# Substitutions in a minibinder against a filamentous hemagglutinin domain

Target sequence: INQHTDKLITNWQDFSVAGGERVSFKQPDVKSVALNRVIGTNGSQIHGQIDANGKVFVVNPNGVVFGAGAQVNVGGLVASTKDISDKDFLAGTYRFSGTSGHSVENAGTITAAEGGSVALLG

Starting binder sequence: NIIRVYDSDGTEVLALMLGKKPDPDNLAINAMLIAAAIADDEDDEVDARFVDGRLIIRVDKLSRPHTLQKGDTTRTLTEGSIVVLDI

Predicted starting complex, target first:
């Protein structure tokens, strides 16, 4: 995925990474933010690799699971079952809301760059 | 250095790993995530901010108590409380 703007919003029917697959976000700089919102009905199953030079948000009300083989190397990560509006995301007012019976679980390896953070919300 | 938030049932609803020397954008995001983890109900009113190396949480309205944990420190979050933690 090549991001050419400071902020990117992508609405996915499904967002999962199979074992052996690799999803790379190439962003303009380390302050860039990519929002990956899942609008479909399936939870996100991350068993492969995700790498990015900036911040990556994965928003899926149906749950997010990082499997034992998952390797995530990003500038920062937010994985959430709560949603955020496009307006708030673009304005930098990160108001997450909503409830679900699903969760964010991590059995894998998530690494953020120096100064970055990892947040699992839900 | 991990901040964890638990709901009234004891379920972990936030695990936040803070980076070293975070920039203001990361702090603003992290503060809003902490507030979102505590404010389960749309009537809940919770504000969180990082100020001079401290996390300040103001709970104006909260339907159910929550628990915040940082290291060995555990704090109960209830309606009308203000919680301050060193980061």
């Amino acid at each position: 995925i090549n991001q050419h703007t400071d902020k990117l919003i992508t609405n996915w029917q499904d967002f999962s990474v199979a074992g052996g697959e690799r999803v790379s976000f190439k962003q303009p700089d380390v302050k860039s933010v990519a929002l990956n919102r899942v609008i479909g009905t399936n939870g996100s199953q991350i068993h492969g690799q995700i790498d990015a030079n900036g911040k990556v948000f994965v928003v899926n009300p149906n749950g997010v699971v990082f499997g034992a083989g998952a390797q995530v190397n990003v500038g920062g990560l937010v994985a959430s079952t709560k949603d955020i509006s496009d307006k708030d995301f673009l304005a930098g007012t990160y108001r997450f809301s909503g409830t679900s019976g699903h969760s964010v679980e991590n059995a894998g390896t998530i690494t953020a760059a120096e100064g970055g953070s990892v947040a699992l919300l839900g | 250095n991990i901040i964890r938030v638990y709901d009234s049932d004891g379920t972990e609803v936030l695990a936040l790993m803070l980076g070293k020397k975070p920039d203001p954008d990361n702090l603003a995001i992290n503060a809003m995530l902490i507030a979102a983890a505590i404010a389960d109900d749309e009537d809940d009113e919770v504000d969180a901010r990082f100020v001079d190396g401290r996390l300040i949480i103001r709970v104006d309205k909260l339907s159910r108590p929550h628990t915040l944990q940082k290291g060995d420190t555990t704090r109960t979050l209830t309606e009308g409380s203000i919680v301050v933690l060193d980061i």

The target came from a filamentous hemagglutinin N-terminal domain-containing protein of Pseudomonadota. The second strand of the 87-residue binder and the following loop paired with the target backbone from Gly115 to Gly122. The binder's first helix covered a hydrophobic patch formed by target Phe57, Val78, Tyr94 and Phe96, bordered by Lys55 and Ser117. All structures and outcomes here were computed, not measured.

## 1. Met17Arg/Ala36Ser

Binder Met17 paired with and lay against target Val118, while Ala36 touched target Phe96. The variant was predicted to associate more readily than the starting design and was carried forward. Both new residues kept those contacts and added hydrogen bonds to the target backbone, Arg17 at Ile110 and Ser36 at Phe96. Either bond could have helped.

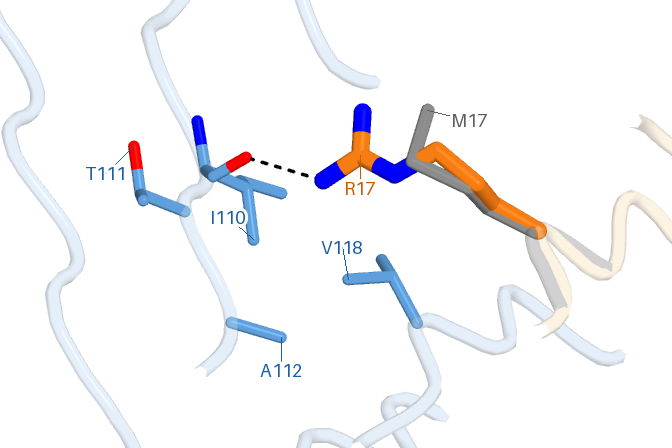
Met17Arg near target Ile110 and Val118, with the old side chain gray, the new one orange and target residues blue. Here and below, any dashes link polar atoms that lie close in one sampled model; the text goes by what most predictions agree on, which may be fewer bonds.

## 2. Asn26Arg/Ser36Asn

Binder Asn26 hydrogen-bonded to target Lys55 and Gly115, and Ser36 to target Phe96. Judged against the best design so far, the variant's predicted hold was far looser. It could not be placed reliably on the target. Arginine may have been repelled by target Lys55, or either larger side chain may have lacked room.

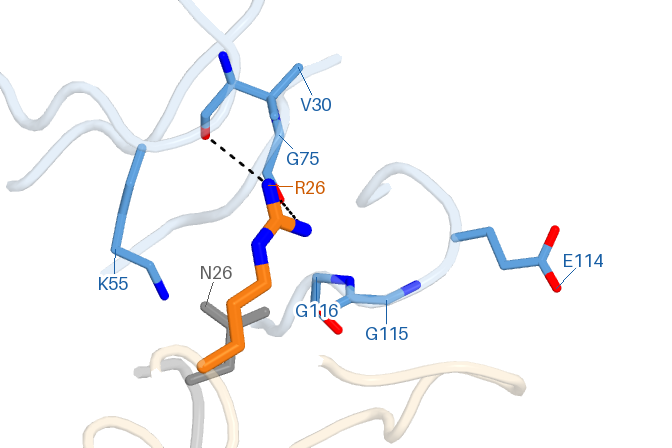
Asn26Arg near target Lys55, Glu114 and Gly115.

## 3. Pro22Tyr/Ser36Val

Binder Pro22, in the loop, grazed target Gly115, and Ser36 bonded to target Phe96. This variant was expected to bind far less tightly. No reliable binding geometry emerged. Valine lacks serine's hydroxyl and suits helices poorly, but removing proline could also have loosened the loop.

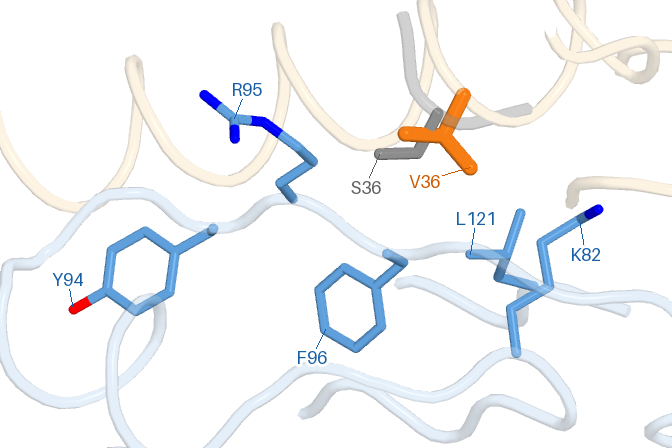
Ser36Val near target Tyr94, Arg95 and Phe96.

## 4. Asn26Thr/Asn30Asp/Met32Gln

In the binder helix, Asn26 bonded to target Lys55 and Gly115, Asn30 bonded to target Ser117, and Met32 rested on target Thr93 and Tyr94. Modelled association improved, and all three substitutions were kept. Thr26 both bonded to and leaned on target Lys55, Asp30 retained its predecessor's bond, and Gln32 gained one to the backbone of target Tyr94. These polar contacts may have suited the patch's rim, although none was tested separately.

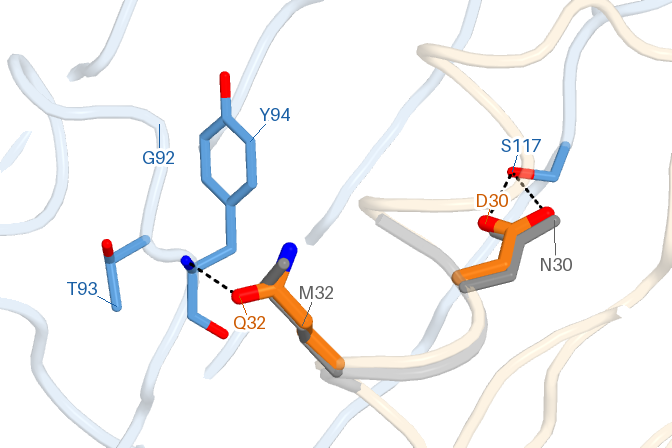
Met32Gln and Asn30Asp near target Thr93, Tyr94 and Ser117.

## 5. Leu16Phe/Ser36Ala

Binder Leu16, on the strand, touched target Ala119, and Ser36 bonded to target Phe96. The predicted hold was looser than that of the best design so far. Phe16 found no new partner, while Ala36 still touched target Phe96 but could not bond to it. The missing hydroxyl or the bulkier ring may have been responsible.

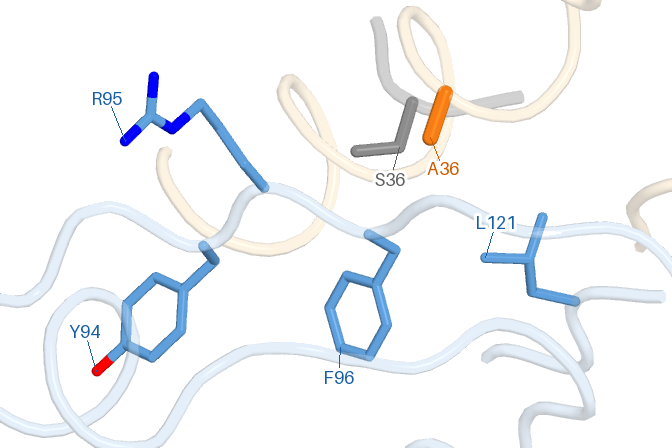
Ser36Ala near target Arg95, Phe96 and Leu121.

## 6. Asp25Tyr/Ala37Val

Binder helix residues Asp25 and Ala37 only brushed target Lys31 and Leu121, respectively. The variant was predicted to bind less tightly. Tyr25 reached target Lys31 and Lys55, and Val37 met target Leu121, but binder Ile29 lost target Phe57. Added bulk may have shifted the helix on the patch.

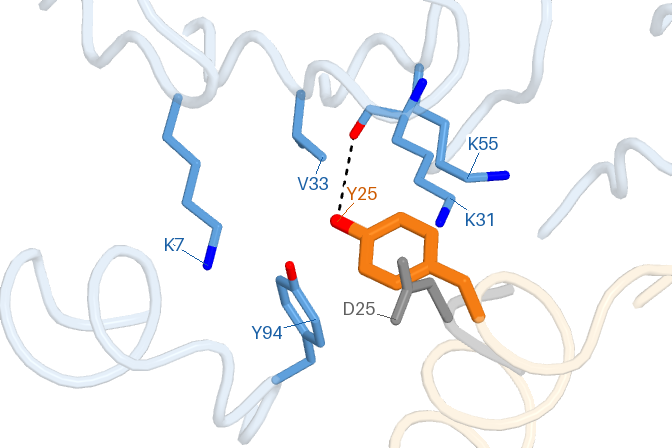
Asp25Tyr near target Lys31, Lys55 and Tyr94.

## 7. Leu14Met/Gln32Glu

Binder Leu14 lay against target Leu121, and Gln32 bonded to the backbone of target Tyr94. The variant was computed to associate about as readily as the best design so far and was not adopted. Met14 and Glu32 preserved both interactions, which probably explained the tolerance.

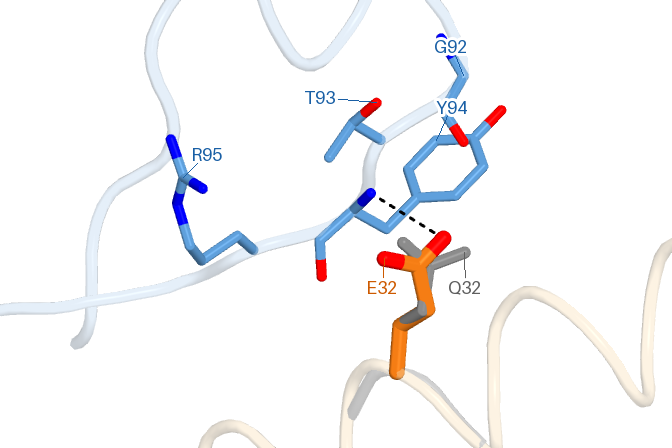
Gln32Glu near target Thr93, Tyr94 and Arg95.

## 8. Val13Ile/Ala15Leu

Binder Val13 and Ala15 paired with target Gly122 and Leu120, respectively. The predicted hold was neither firmer nor looser, and the variant was set aside. Both pairings persisted, as might be expected of bonds made by the backbone.

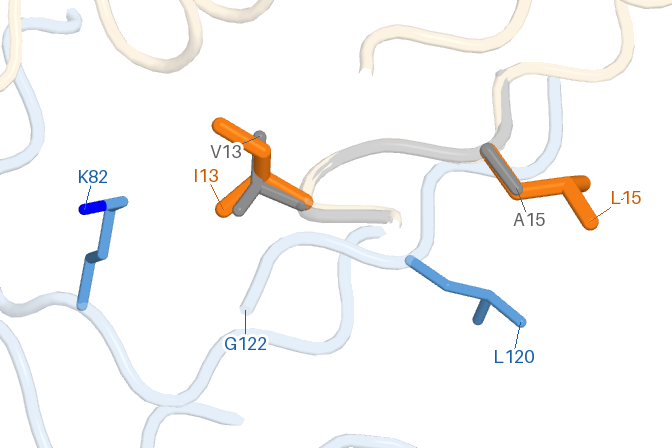
Val13Ile and Ala15Leu near target Leu120 and Gly122.

## 9. Leu14Val/Thr26Trp/Gln32Ile

Binder Leu14 touched target Leu121, while Thr26 and Gln32 bonded to target Lys55 and Tyr94. The variant was expected to bind far less tightly. Trp26 spread across target Lys55, Gly76, Val78 and Gly116, but both hydrogen bonds disappeared and Val14 no longer reached target Leu121. The extra nonpolar contact apparently did not offset these losses.

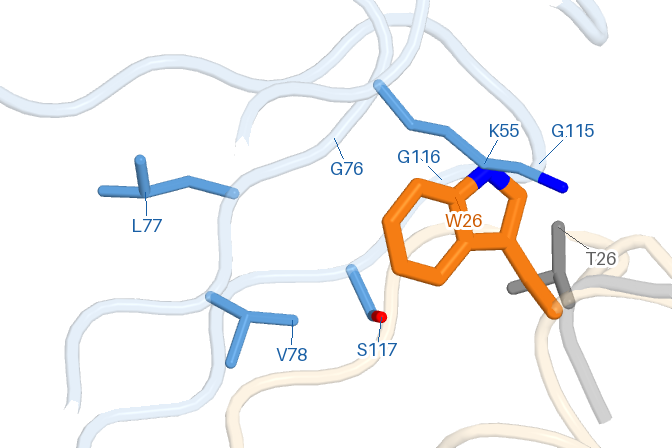
Thr26Trp near target Lys55, Gly76, Val78 and Gly116.

## 10. Val13Ile/Leu16Tyr/Ser36Gln

Binder Val13 paired with target Gly122, Leu16 touched target Ala119, and Ser36 sat against target Phe96. Predicted association fell sharply. Ile13 lost its pairing, Tyr16 extended to target Ser117, and Gln36 bonded to the target backbone but leaned on target Arg95 instead of Phe96. Since variant 8 had tolerated Ile13, crowding at position 16 or 36 seemed the likelier cause.

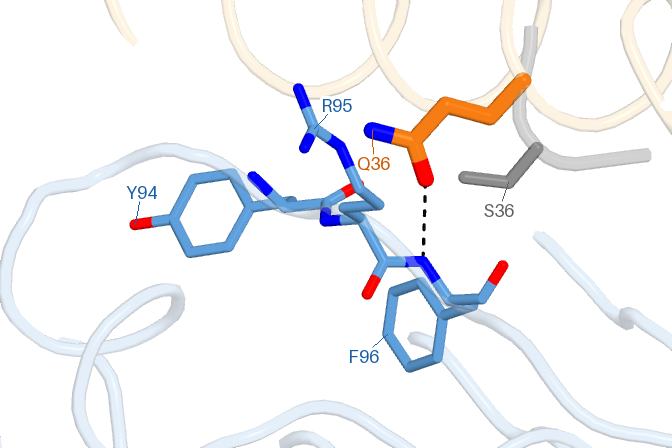
Ser36Gln near target Tyr94, Arg95 and Phe96.

## 11. Leu14Lys/Lys21Arg

Binder Leu14 rested on target Leu121, and Lys21, in the loop, skimmed target Gly115. Against the best design so far, the modelled hold was far looser. Lys14 kept the contact, and Arg21 formed a salt bridge with target Glu114. Placing a charge beside a hydrophobic side chain may have cost more than the bridge returned.

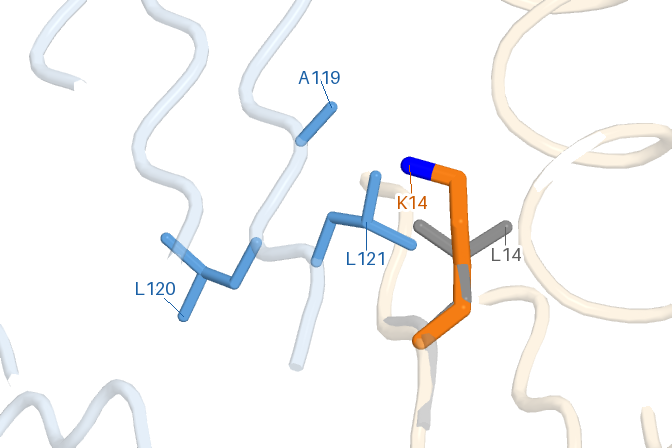
Leu14Lys near target Ala119, Leu120 and Leu121.

## 12. Gln32Arg/Leu33Tyr

Binder Gln32 bonded to target Tyr94, and Leu33 covered target Val78 and Phe96. The variant was predicted to bind far less tightly. Arg32 bonded to target Thr93 instead and Tyr33 additionally reached target Ala119, while binder Ile29 lost target Lys55 and Phe57. A large, polar-tipped ring in the patch may have displaced the helix.

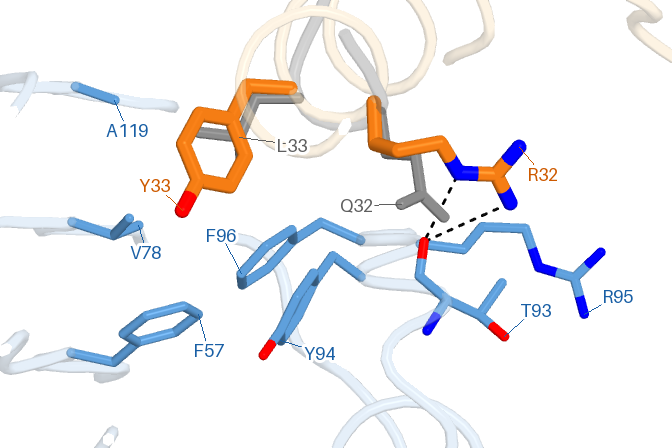
Leu33Tyr and Gln32Arg near target Val78, Thr93, Tyr94 and Phe96.

## 13. Ile29Met/Leu33Ile

Binder Ile29 contacted target Lys55, Phe57 and Tyr94, and Leu33 contacted target Val78 and Phe96. The variant was predicted to associate more readily and became the best design so far. Both positions kept their partners, with Met29 adding target Val78 and Ile33 adding target Ala119 and Leu121. Changing shape with little change in volume probably filled the patch more completely.

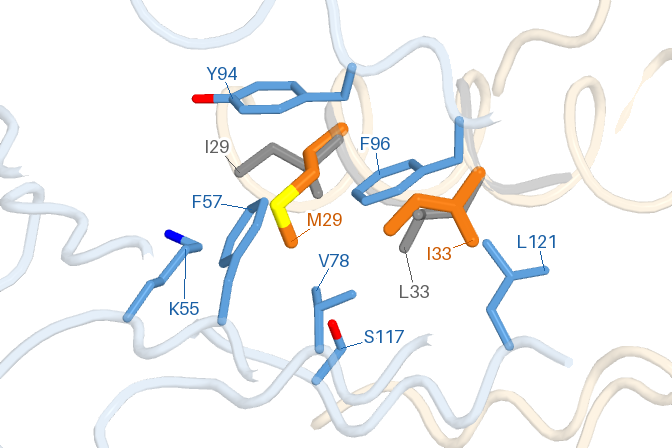
Ile29Met and Leu33Ile near target Phe57, Val78, Phe96 and Leu121.

## 14. Ala15Leu/Arg17Met

Binder Ala15 paired with target Leu120, while Arg17 engaged target Ile110 and Val118. The computed hold was looser than that of variant 13. Leu15 added side-chain contact with target Leu120, but Met17 kept only its backbone pairing. The binder loop also lost bonds to target Glu114 and Gly116, which may have contributed.

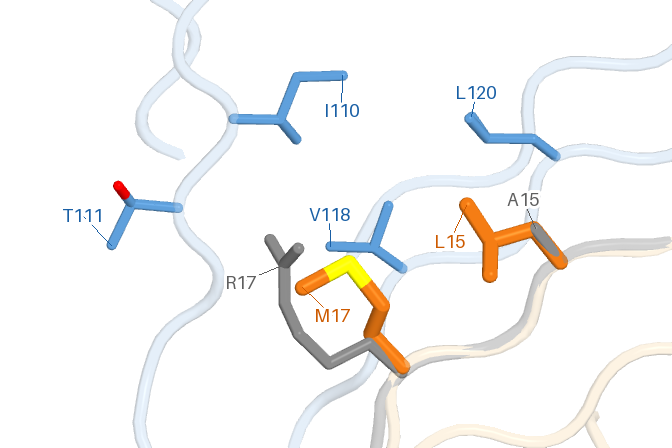
Arg17Met and Ala15Leu near target Ile110, Val118 and Leu120.

## 15. Arg17Met/Asp23Thr

Binder Arg17 bonded to target Ile110 and Val118, and Asp23 to target Gly115. The variant was expected to bind about as tightly as the best design so far and was not kept. Met17 lost target Ile110 but stayed against target Val118, and Thr23 added packing against target Gly115. Arginine thus appeared dispensable, unless Thr23 compensated for it.

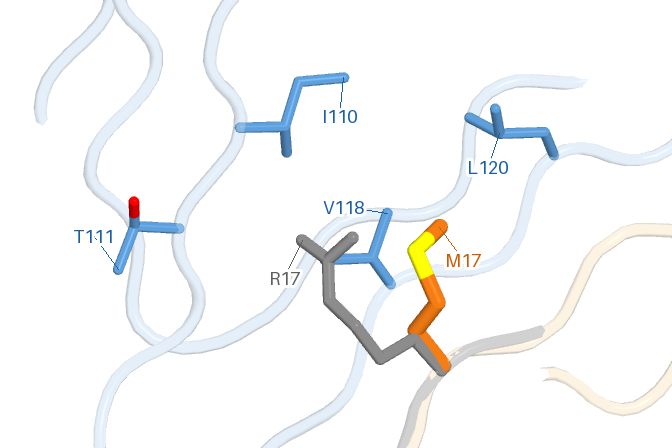
Arg17Met near target Ile110, Thr111 and Val118.

## 16. Leu14Val/Pro22Arg/Asp40Glu

Binder Leu14 touched target Leu121, whereas Pro22 only grazed target residues 114–116 and Asp40 target Lys82. The variant was modelled to associate less readily. Val14 kept its contact, Arg22 and Glu40 found no lasting partners, and binder Asp23 lost its bond to target Gly115. A shorter side chain at 14 or a more flexible loop could have accounted for this.

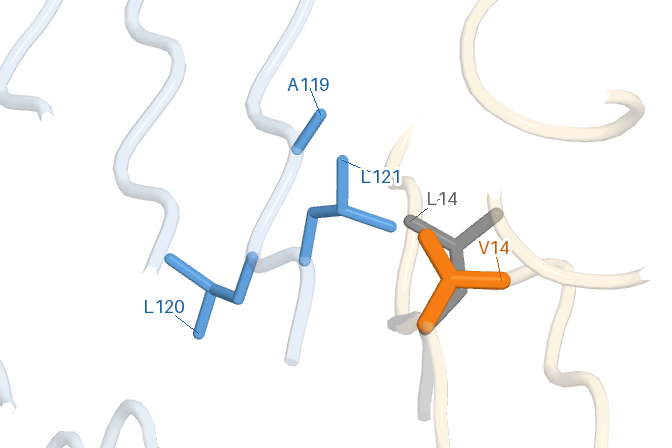
Leu14Val near target Ala119, Leu120 and Leu121.

## 17. Leu16Ala/Gly19Lys/Met29Glu

Binder Leu16 touched target Ala119, Gly19 paired with target Gly116, and Met29 lay in the hydrophobic patch. The predicted hold was far looser. Ala16 kept its contact, but Lys19 and neighbouring loop residues lost backbone bonds. Glu29 gained a salt bridge with target Lys55 while leaving target Phe57 and Val78. Both loop distortion and poorer coverage of the patch were plausible causes.

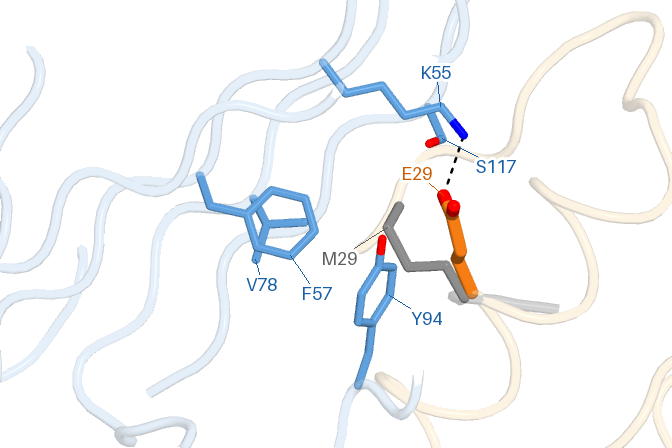
Met29Glu near target Lys55, Phe57, Val78 and Tyr94.

## 18. Asp30Glu/Ser36Asn

Binder Asp30 bonded to target Ser117, and Ser36 to target Phe96. The variant was predicted to bind far less tightly. Glu30 kept its bond, Asn36 bonded to target Tyr94 instead, and the binder loop lost its pairing with target Glu114. The longer side chains may have fitted these close contacts poorly.

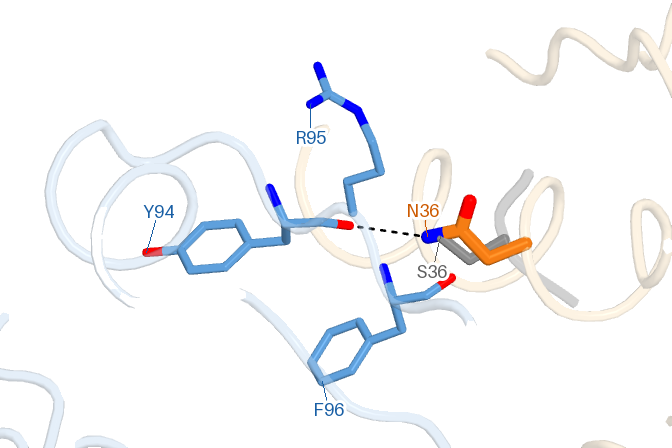
Ser36Asn near target Tyr94, Arg95 and Phe96.

## Final design and target preferences

Variant 13 was the best overall, carrying Met17Arg/Asn26Thr/Ile29Met/Asn30Asp/Met32Gln/Leu33Ile/Ala36Ser. Its interface was modelled with confidence, and its predicted binding was far better than that of the starting design.

Final binder sequence: NIIRVYDSDGTEVLALRLGKKPDPDTLAMDAQIIASAIADDEDDEVDARFVDGRLIIRVDKLSRPHTLQKGDTTRTLTEGSIVVLDI

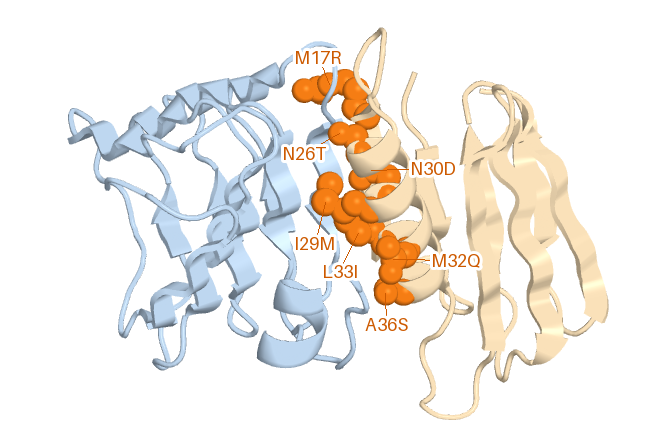
The final complex, with the target pale blue, the binder pale orange and side chains that differ from the start as orange spheres.

The predictions favored a binder strand that paired with target Gly122, Leu120 and Val118 through positions 13, 15 and 17, followed by a loop bonded to target residues 114–116. In the binder helix, they favored medium-sized hydrophobic residues, Met29 and Ile33, over target Phe57, Val78, Tyr94 and Phe96. Around these, the polar binder residues Thr26, Asp30, Gln32 and Ser36 bonded to target Lys55, Ser117, Tyr94 and Phe96, respectively. Leucine or methionine suited binder position 14, and leucine position 16.

Because substitutions were always combined, individual preferences remained inferences. Within that limit, the predictions favored keeping binder Gly19 and Pro22 and avoiding charge at 14 or 29, aromatic rings at 16 or 33, bulky residues at 26, and anything larger than serine at 36.